The target is a bacterial protein containing an AMP-activated protein kinase glycogen-binding domain. Its site has two parts: a largely hydrophobic helix at the N-terminus, and a surface of strands and loops on the domain that follows.

The target sequence is: MWFRMLVVAVVAFFVGKFYGQKEIEEELYEEKSCVPKKSVVFEHQDKNAKKVVLTGDFNNWDINSDQLFDLGDGNWSITMFLEPGRYEYKFVVDDTEWIADPLAKEFVDDGYGGKRSVVVVQ

The starting design is a three-helix minibinder of 64 residues: SEEIIIFLEIAKIIFENSEANPEVLRELMEFIDAIVEDKKERRYLKRLVQYVYLKVKAKRRRQQ

Co-folded model of the target and the binder:
Amino acid sequence: MWFRMLVVAVVAFFVGKFYGQKEIEEELYEEKSCVPKKSVVFEHQDKNAKKVVLTGDFNNWDINSDQLFDLGDGNWSITMFLEPGRYEYKFVVDDTEWIADPLAKEFVDDGYGGKRSVVVVQ
Amino acid sequence: SEEIIIFLEIAKIIFENSEANPEVLRELMEFIDAIVEDKKERRYLKRLVQYVYLKVKAKRRRQQ
């Protein structure tokens, strides 16, 4: 039942956005765009991994909520929507291996002999 | 179910027509948050939608 209502509502929303009253939709869109979140892509290359999880400041170091998607050929990705700020994070591979993101531009000590990756969202 | 499949096909078209614009993904995610009350169903649907988005984005990179 609710899927039908969701489908109809989504179609009407995006149809109205692309084919309806553009000036009104642009005003509503601008108010929504004042929300401070930015899209941030996290990528990981690992052909042997069976599970890759993103954990860090933005999800309170939860290991269950932000699993990367396996896009094939060892390409793992997730898009997060984050407010501007500085976030420390790691990947958890196969529930056991906590590693820094090697593609990060900044790292800090994790206090246990390893490193955390840092992303700054502007 | 057939309704979920139809929804995902519509999402795919929307992402393709927006050239995989991440703001469109954010808007759809927020819309799902507003409409779907059950936390587990909300999370499930949002993950399916993001998977579709990422596949569309990856396909566009290969073609460009």

Every structure and binding outcome described here is a computed prediction, not a measurement. Each mutant is made from the best design so far, the incumbent, and compared with it. Swaps are always in the binder.

In the starting model, binder F7, I10 and F31 lie along the target helix, while binder P22, L25 and R26 meet the strands around target S39, T79 and F81. The binder's third helix runs across the domain, from the loop at target N64 and S65, over F69 and L71, to E43.

The double swap E27->R/R47->I is predicted to impair binding severely. In the incumbent, binder E27 on helix 2 only grazes target F13, F14 and K17, whereas R47 on helix 3 donates a hydrogen bond to the backbone of target Q67 and rests against Q67 and F69. The mutant cannot be placed reliably on the target. Isoleucine's side chain cannot form that hydrogen bond, and an arginine at 27 might repel target K17, but this mutant does not separate the two effects.

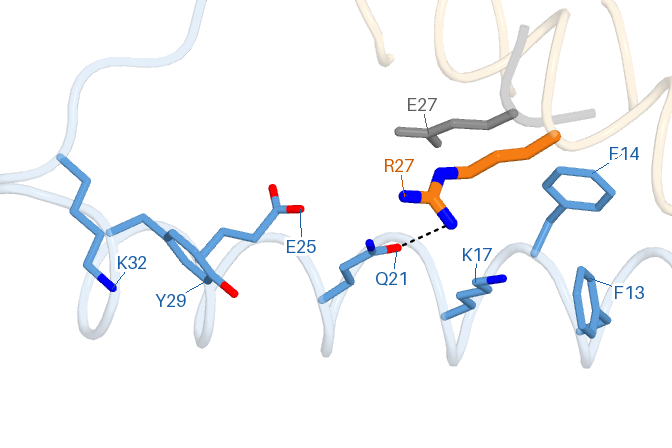
Binder swap E27->R near target F13, F14 and K17, with the old side chain in gray, the new one in orange and target residues in blue. Here and below, any dashes link polar atoms that lie close in one sampled model; the text follows the consensus of the predictions, so the two can differ.

With L45->Q, on helix 3, predicted binding is stronger. Neither leucine nor glutamine keeps a consistent contact with the target, but elsewhere binder V24 now touches target F18 and binder E27 settles against target K17. The benefit is probably indirect, perhaps a small adjustment in how the binder's helices sit together. This mutant becomes the incumbent.

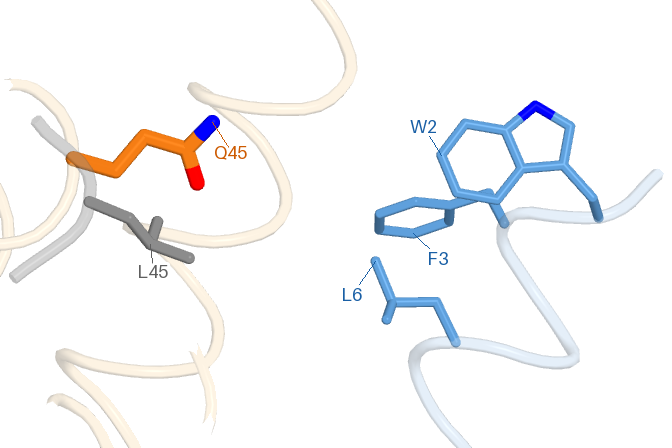
Binder swap L45->Q, shown with target W2, F3 and L6.

E30->N, on helix 2, ranks far worse and is dropped. The swap removes a negative charge and shortens the side chain, but the residue has no lasting contact with the target in either form. The contacts do not explain the loss.

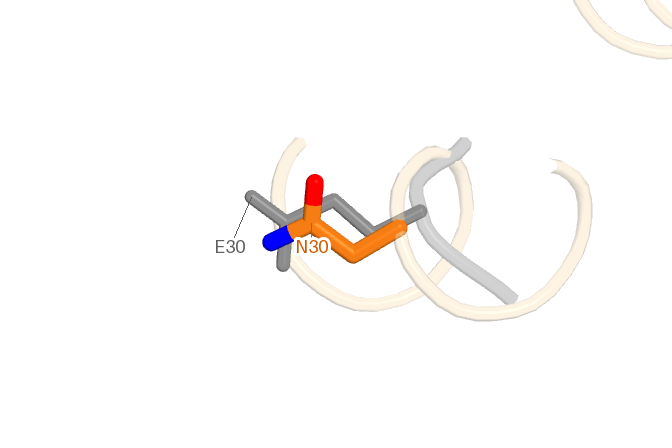
Binder swap E30->N, with no target residue near enough to draw.

When R47->I is made alone, the modelled interaction gets much weaker. The incumbent's arginine bonds to the backbone of target Q67 and leans on target F69, and with isoleucine no dependable binding arrangement emerges. This swap is therefore damaging without any change at 27. A short, branched hydrocarbon seems a poor substitute for a long side chain that can both lie along a ring and reach a backbone carbonyl, and R47 stays.

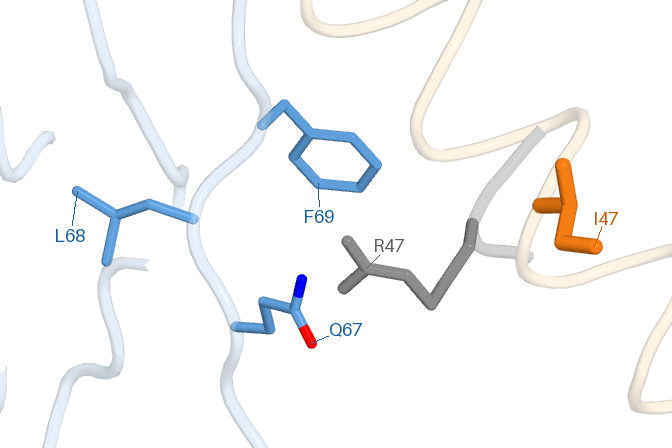
Binder swap R47->I, overlaid on the earlier design's pose beside target Q67, L68 and F69.

Predicted binding is far weaker for Y51->H/L54->Y. These neighbours, a turn apart on helix 3, together cover target F69 and L71, and L54 also reaches target S77. The mutant's position on the target is uncertain. Histidine offers a smaller, more polar ring to this hydrophobic patch, and tyrosine may be too bulky for the leucine's place. Either or both could be responsible, and neither is kept.

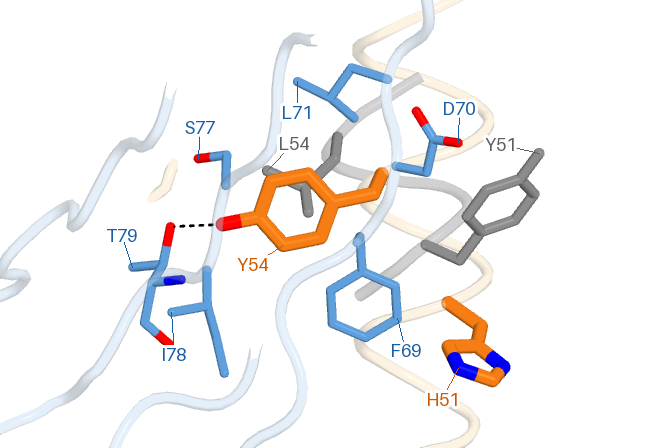
Binder swaps Y51->H/L54->Y, with target residues including F69, L71 and S77.

The mutant E27->Q/R47->S ranks far worse than the incumbent, which is retained. Before the swaps, binder E27 touches target F14 and forms a salt bridge with target K17, while R47 engages target Q67 and F69. Afterwards the prediction settles on no clear complex. Glutamine gives up the charge pairing, and serine is probably too short to reach the loop backbone. The result fits a need for arginine at 47, though the share due to position 27 is unknown.

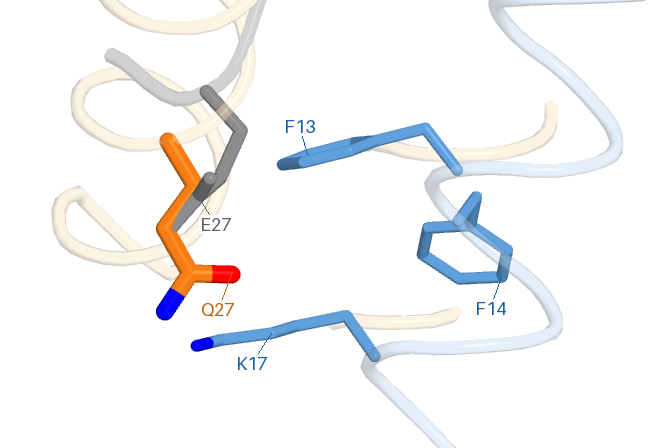
Binder swap E27->Q beside target F13, F14 and K17.

Y51->K is predicted to impair binding greatly and is discarded. The tyrosine lies against target F69 and L71, while the lysine mutant has no trustworthy placement. A flexible, charged side chain probably cannot replace a broad aromatic face on these nonpolar residues. That reading also fits the earlier mutant containing the smaller, more polar histidine.

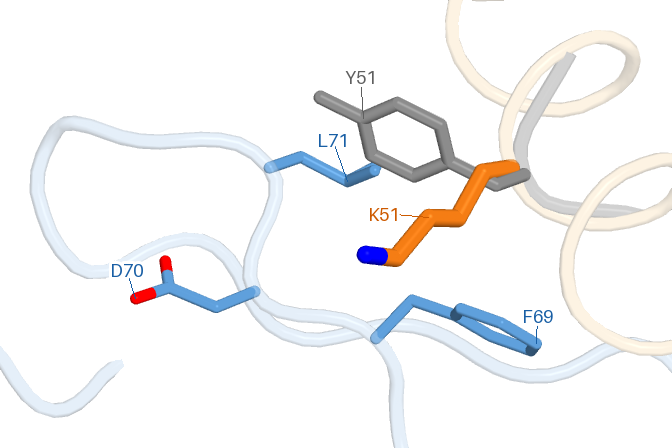
Binder swap Y51->K, overlaid on the earlier design's pose with target F69, D70 and L71.

The modelled interaction gets stronger with R26->L, on helix 2. Both side chains rest on target F81, and the gain comes even though binder L25 loses its contact with target T79. Leucine plausibly suits the phenyl ring better because it supplies a compact nonpolar surface without bringing a charge to the interface. The swap joins L45->Q in the incumbent.

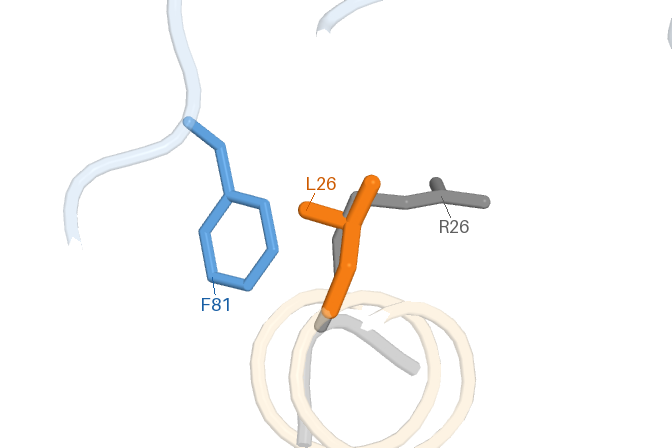
Binder swap R26->L next to target F81.

I14->F, on helix 1, leaves predicted binding about the same. The binder's isoleucine touches target F14, and the larger phenylalanine keeps that contact while extending to target V10 and V11. There appears to be room for a ring here, but covering more of the target helix brings no evident benefit. The incumbent keeps I14.

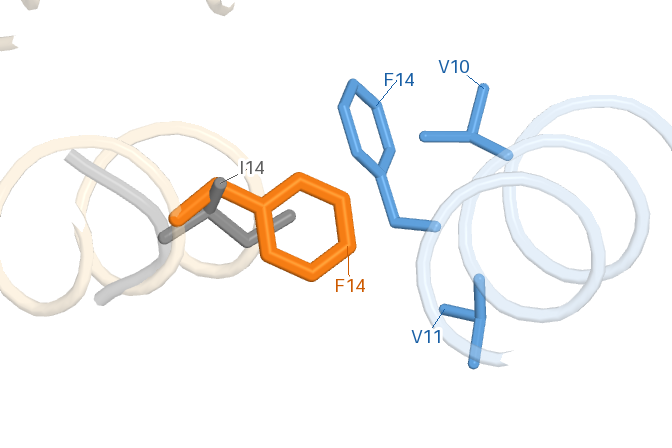
Binder swap I14->F with target V10, V11 and F14.

Together, I4->V/E30->N are predicted to improve binding. Binder position 4, on helix 1, has no persistent target contact before or after. Binder E30 forms a salt bridge with target K32 in the incumbent, and asparagine makes no steady contact in its place. The binder also shifts, so that its E3, I10 and I14 lose touch with target F3, V7 and F14, respectively.

These losses do not account for the gain. E30->N alone ranked far worse before R26->L was present, so its effect seems to depend on context, whether that is valine at 4, leucine at 26 or both. The two swaps are carried forward as a pair, with neither credited alone.

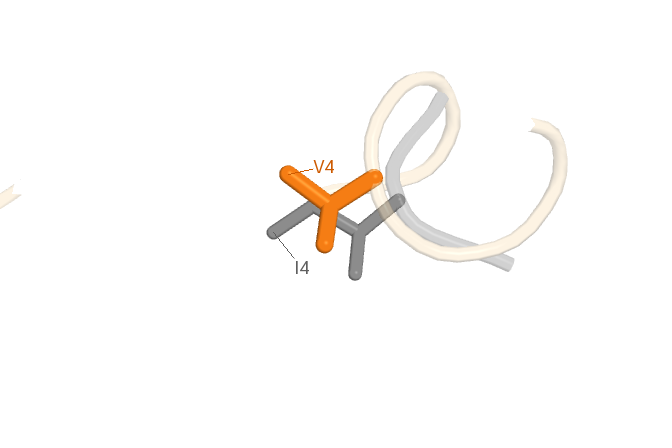
Binder swap I4->V, with no target residue within drawing range.

For L26->V/F31->N, the modelled interaction gets far weaker. Binder L26 sits on target F81 in the incumbent, while F31, which began against target A9 and V10, has no regular target contact at this stage. The mutant yields no convincing bound arrangement. Valine has less reach than leucine or arginine, and asparagine removes a large hydrophobic group. Both are also less favorable in helices, so helix 2 itself may suffer. The causes cannot be told apart, and the pair is dropped.

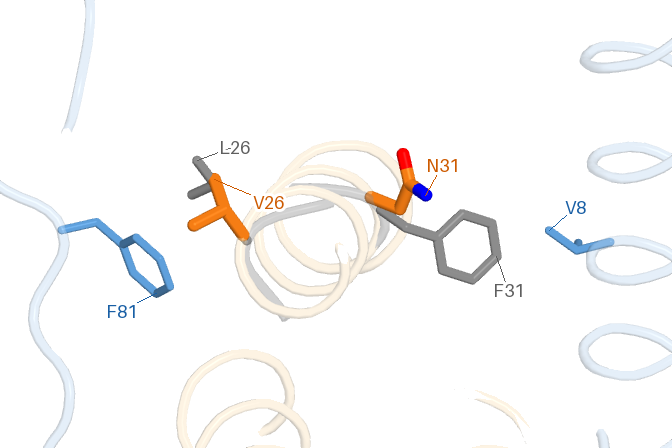
Binder swaps L26->V/F31->N, overlaid on the earlier design's pose with target V8 and F81.

I35->M ranks about level with the incumbent. The binder moves on the target, but this helix 2 position makes no sustained contact as either isoleucine or methionine. Exchanging one hydrophobic residue for another seems to be tolerated here, and I35 stays.

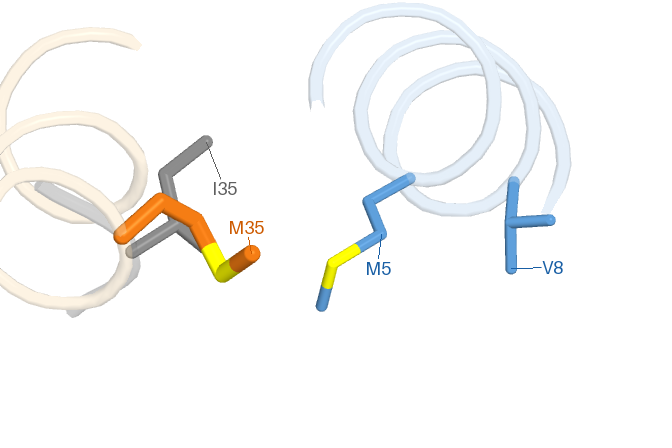
Binder swap I35->M, shown with target M5 and V8.

Predicted binding is stronger after M29->Y, on helix 2. Like methionine, tyrosine lies against target F81, where it may offer a flatter, more rigid partner for the ring. The binder also repositions: its I10 and I14 regain target V7 and F14, and its E27 picks up target F14 as well. The gain could come from the aromatic pairing, the renewed contact with the target helix, or both. This mutant takes over as the incumbent.

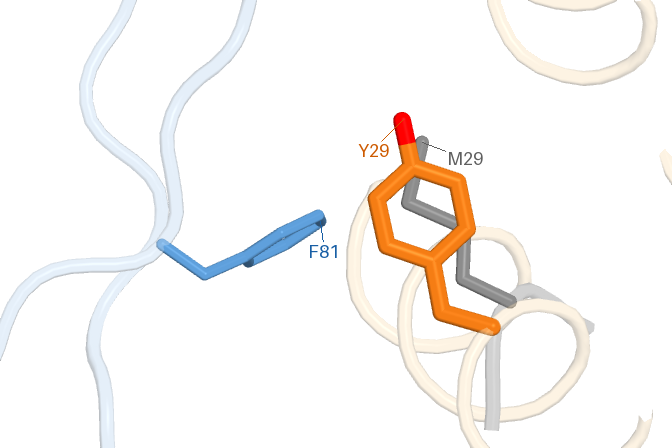
Binder swap M29->Y next to target F81.

On its own, E27->R makes little difference to the modelled interaction. Glutamate lies against target F14 and K17, and arginine rests on target F13 instead. The position tolerates charge reversal in this design, perhaps because the long side chain finds another surface. This points to R47->I as the main problem in the first mutant, although the background has since changed. E27 is retained.

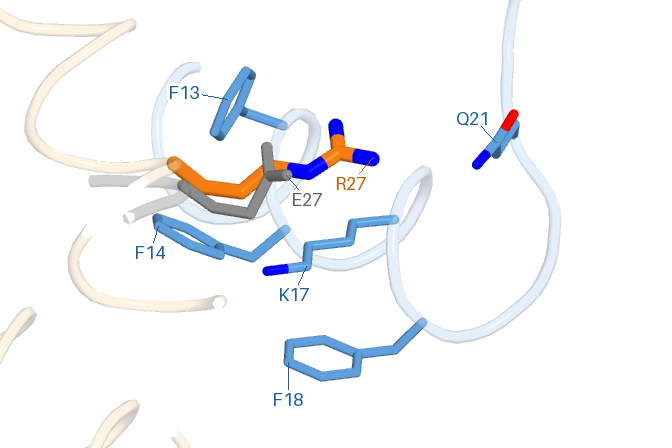
Binder swap E27->R among target F13, F14, K17, F18 and Q21.

With E3->D, near the start of helix 1, predicted binding is essentially unchanged. Glutamate touches target W2, the shorter aspartate touches both W2 and F3, and binder F7 gains a contact with target L6. As at binder position 14, added contact along the target helix does not translate into a better rank. The incumbent keeps E3.

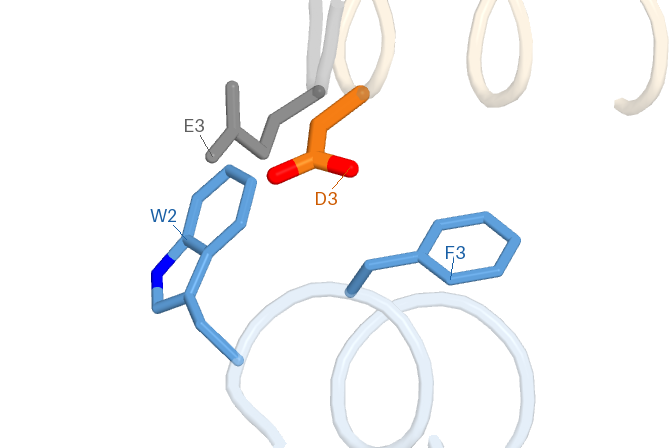
Binder swap E3->D beside target W2 and F3.

E3->Y ranks worse and is not adopted. Although target W2 and F3 are aromatic, tyrosine forms no stable contact with them, and the glutamate's contact with W2 is lost. A new contact between binder K55 and target L71 evidently does not compensate. Since glutamate and aspartate perform alike, negative charge may be what helps here, as it commonly stabilizes the N-terminal end of a helix.

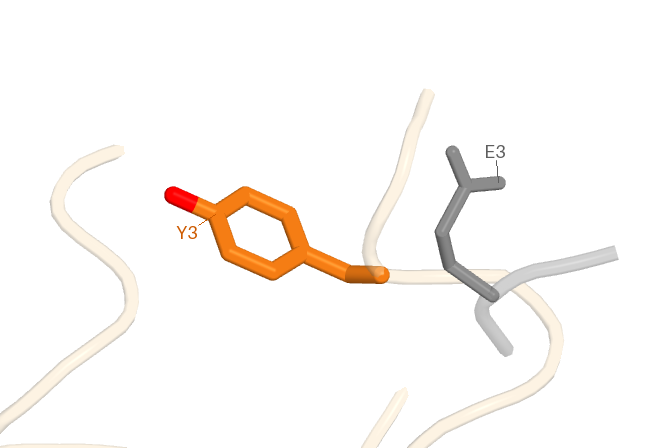
Binder swap E3->Y, with the old binder overlaid on the new pose and no target residue close enough to draw.

The best design overall is the incumbent established by M29->Y, carrying I4->V/R26->L/M29->Y/E30->N/L45->Q. It ranks far better than the starting design, and its interface is predicted with confidence.

Its sequence is: SEEVIIFLEIAKIIFENSEANPEVLLELYNFIDAIVEDKKERRYQKRLVQYVYLKVKAKRRRQQ

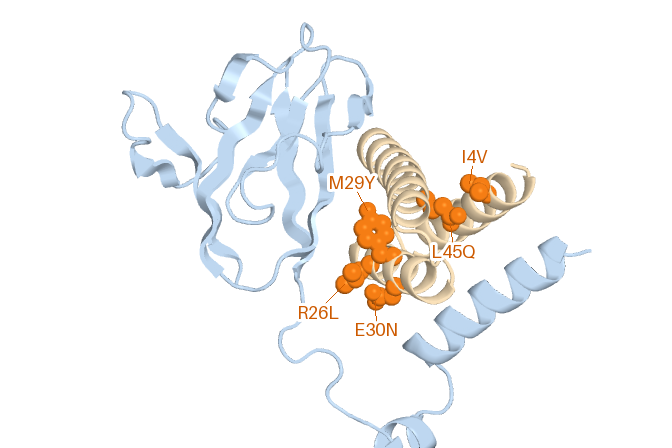
The whole final complex, with the target in pale blue, the binder in pale orange and side chains that differ from the start as orange spheres.

Against this target, the predictions favor a binder that holds the strand-and-loop surface while also lining the N-terminal helix. On binder helix 3, the clearest preferences are arginine at 47, bonding to the backbone of target Q67, and tyrosine at 51, covering target F69 and L71 alongside binder L54. Polar contacts surround this patch: binder R43 bonds to the backbone of target N64 and S65, binder Q50 bonds to that of target T79, and binder R61 pairs with target E43. These appear in both the starting and final models, but no swap tests them.

Around target F81, the predictions favor nonpolar and aromatic side chains, with leucine at binder 26 and tyrosine at 29 joining L25. The target helix is met mostly by hydrophobic residues, namely binder I6, F7, I10, I14, L28 and F31. Extra bulk at 14 adds no predicted benefit, position 27 accepts either charge, and position 3 does better with an acidic residue than with tyrosine. Glutamine at 45 and the pairing of valine at 4 with asparagine at 30 are favored without steady target contacts, so they may not transfer to another design.

The predictions argue against short side chains at binder 47 and lysine at 51, against the combinations Y51->H/L54->Y and L26->V/F31->N, and against assuming that E30->N helps by itself.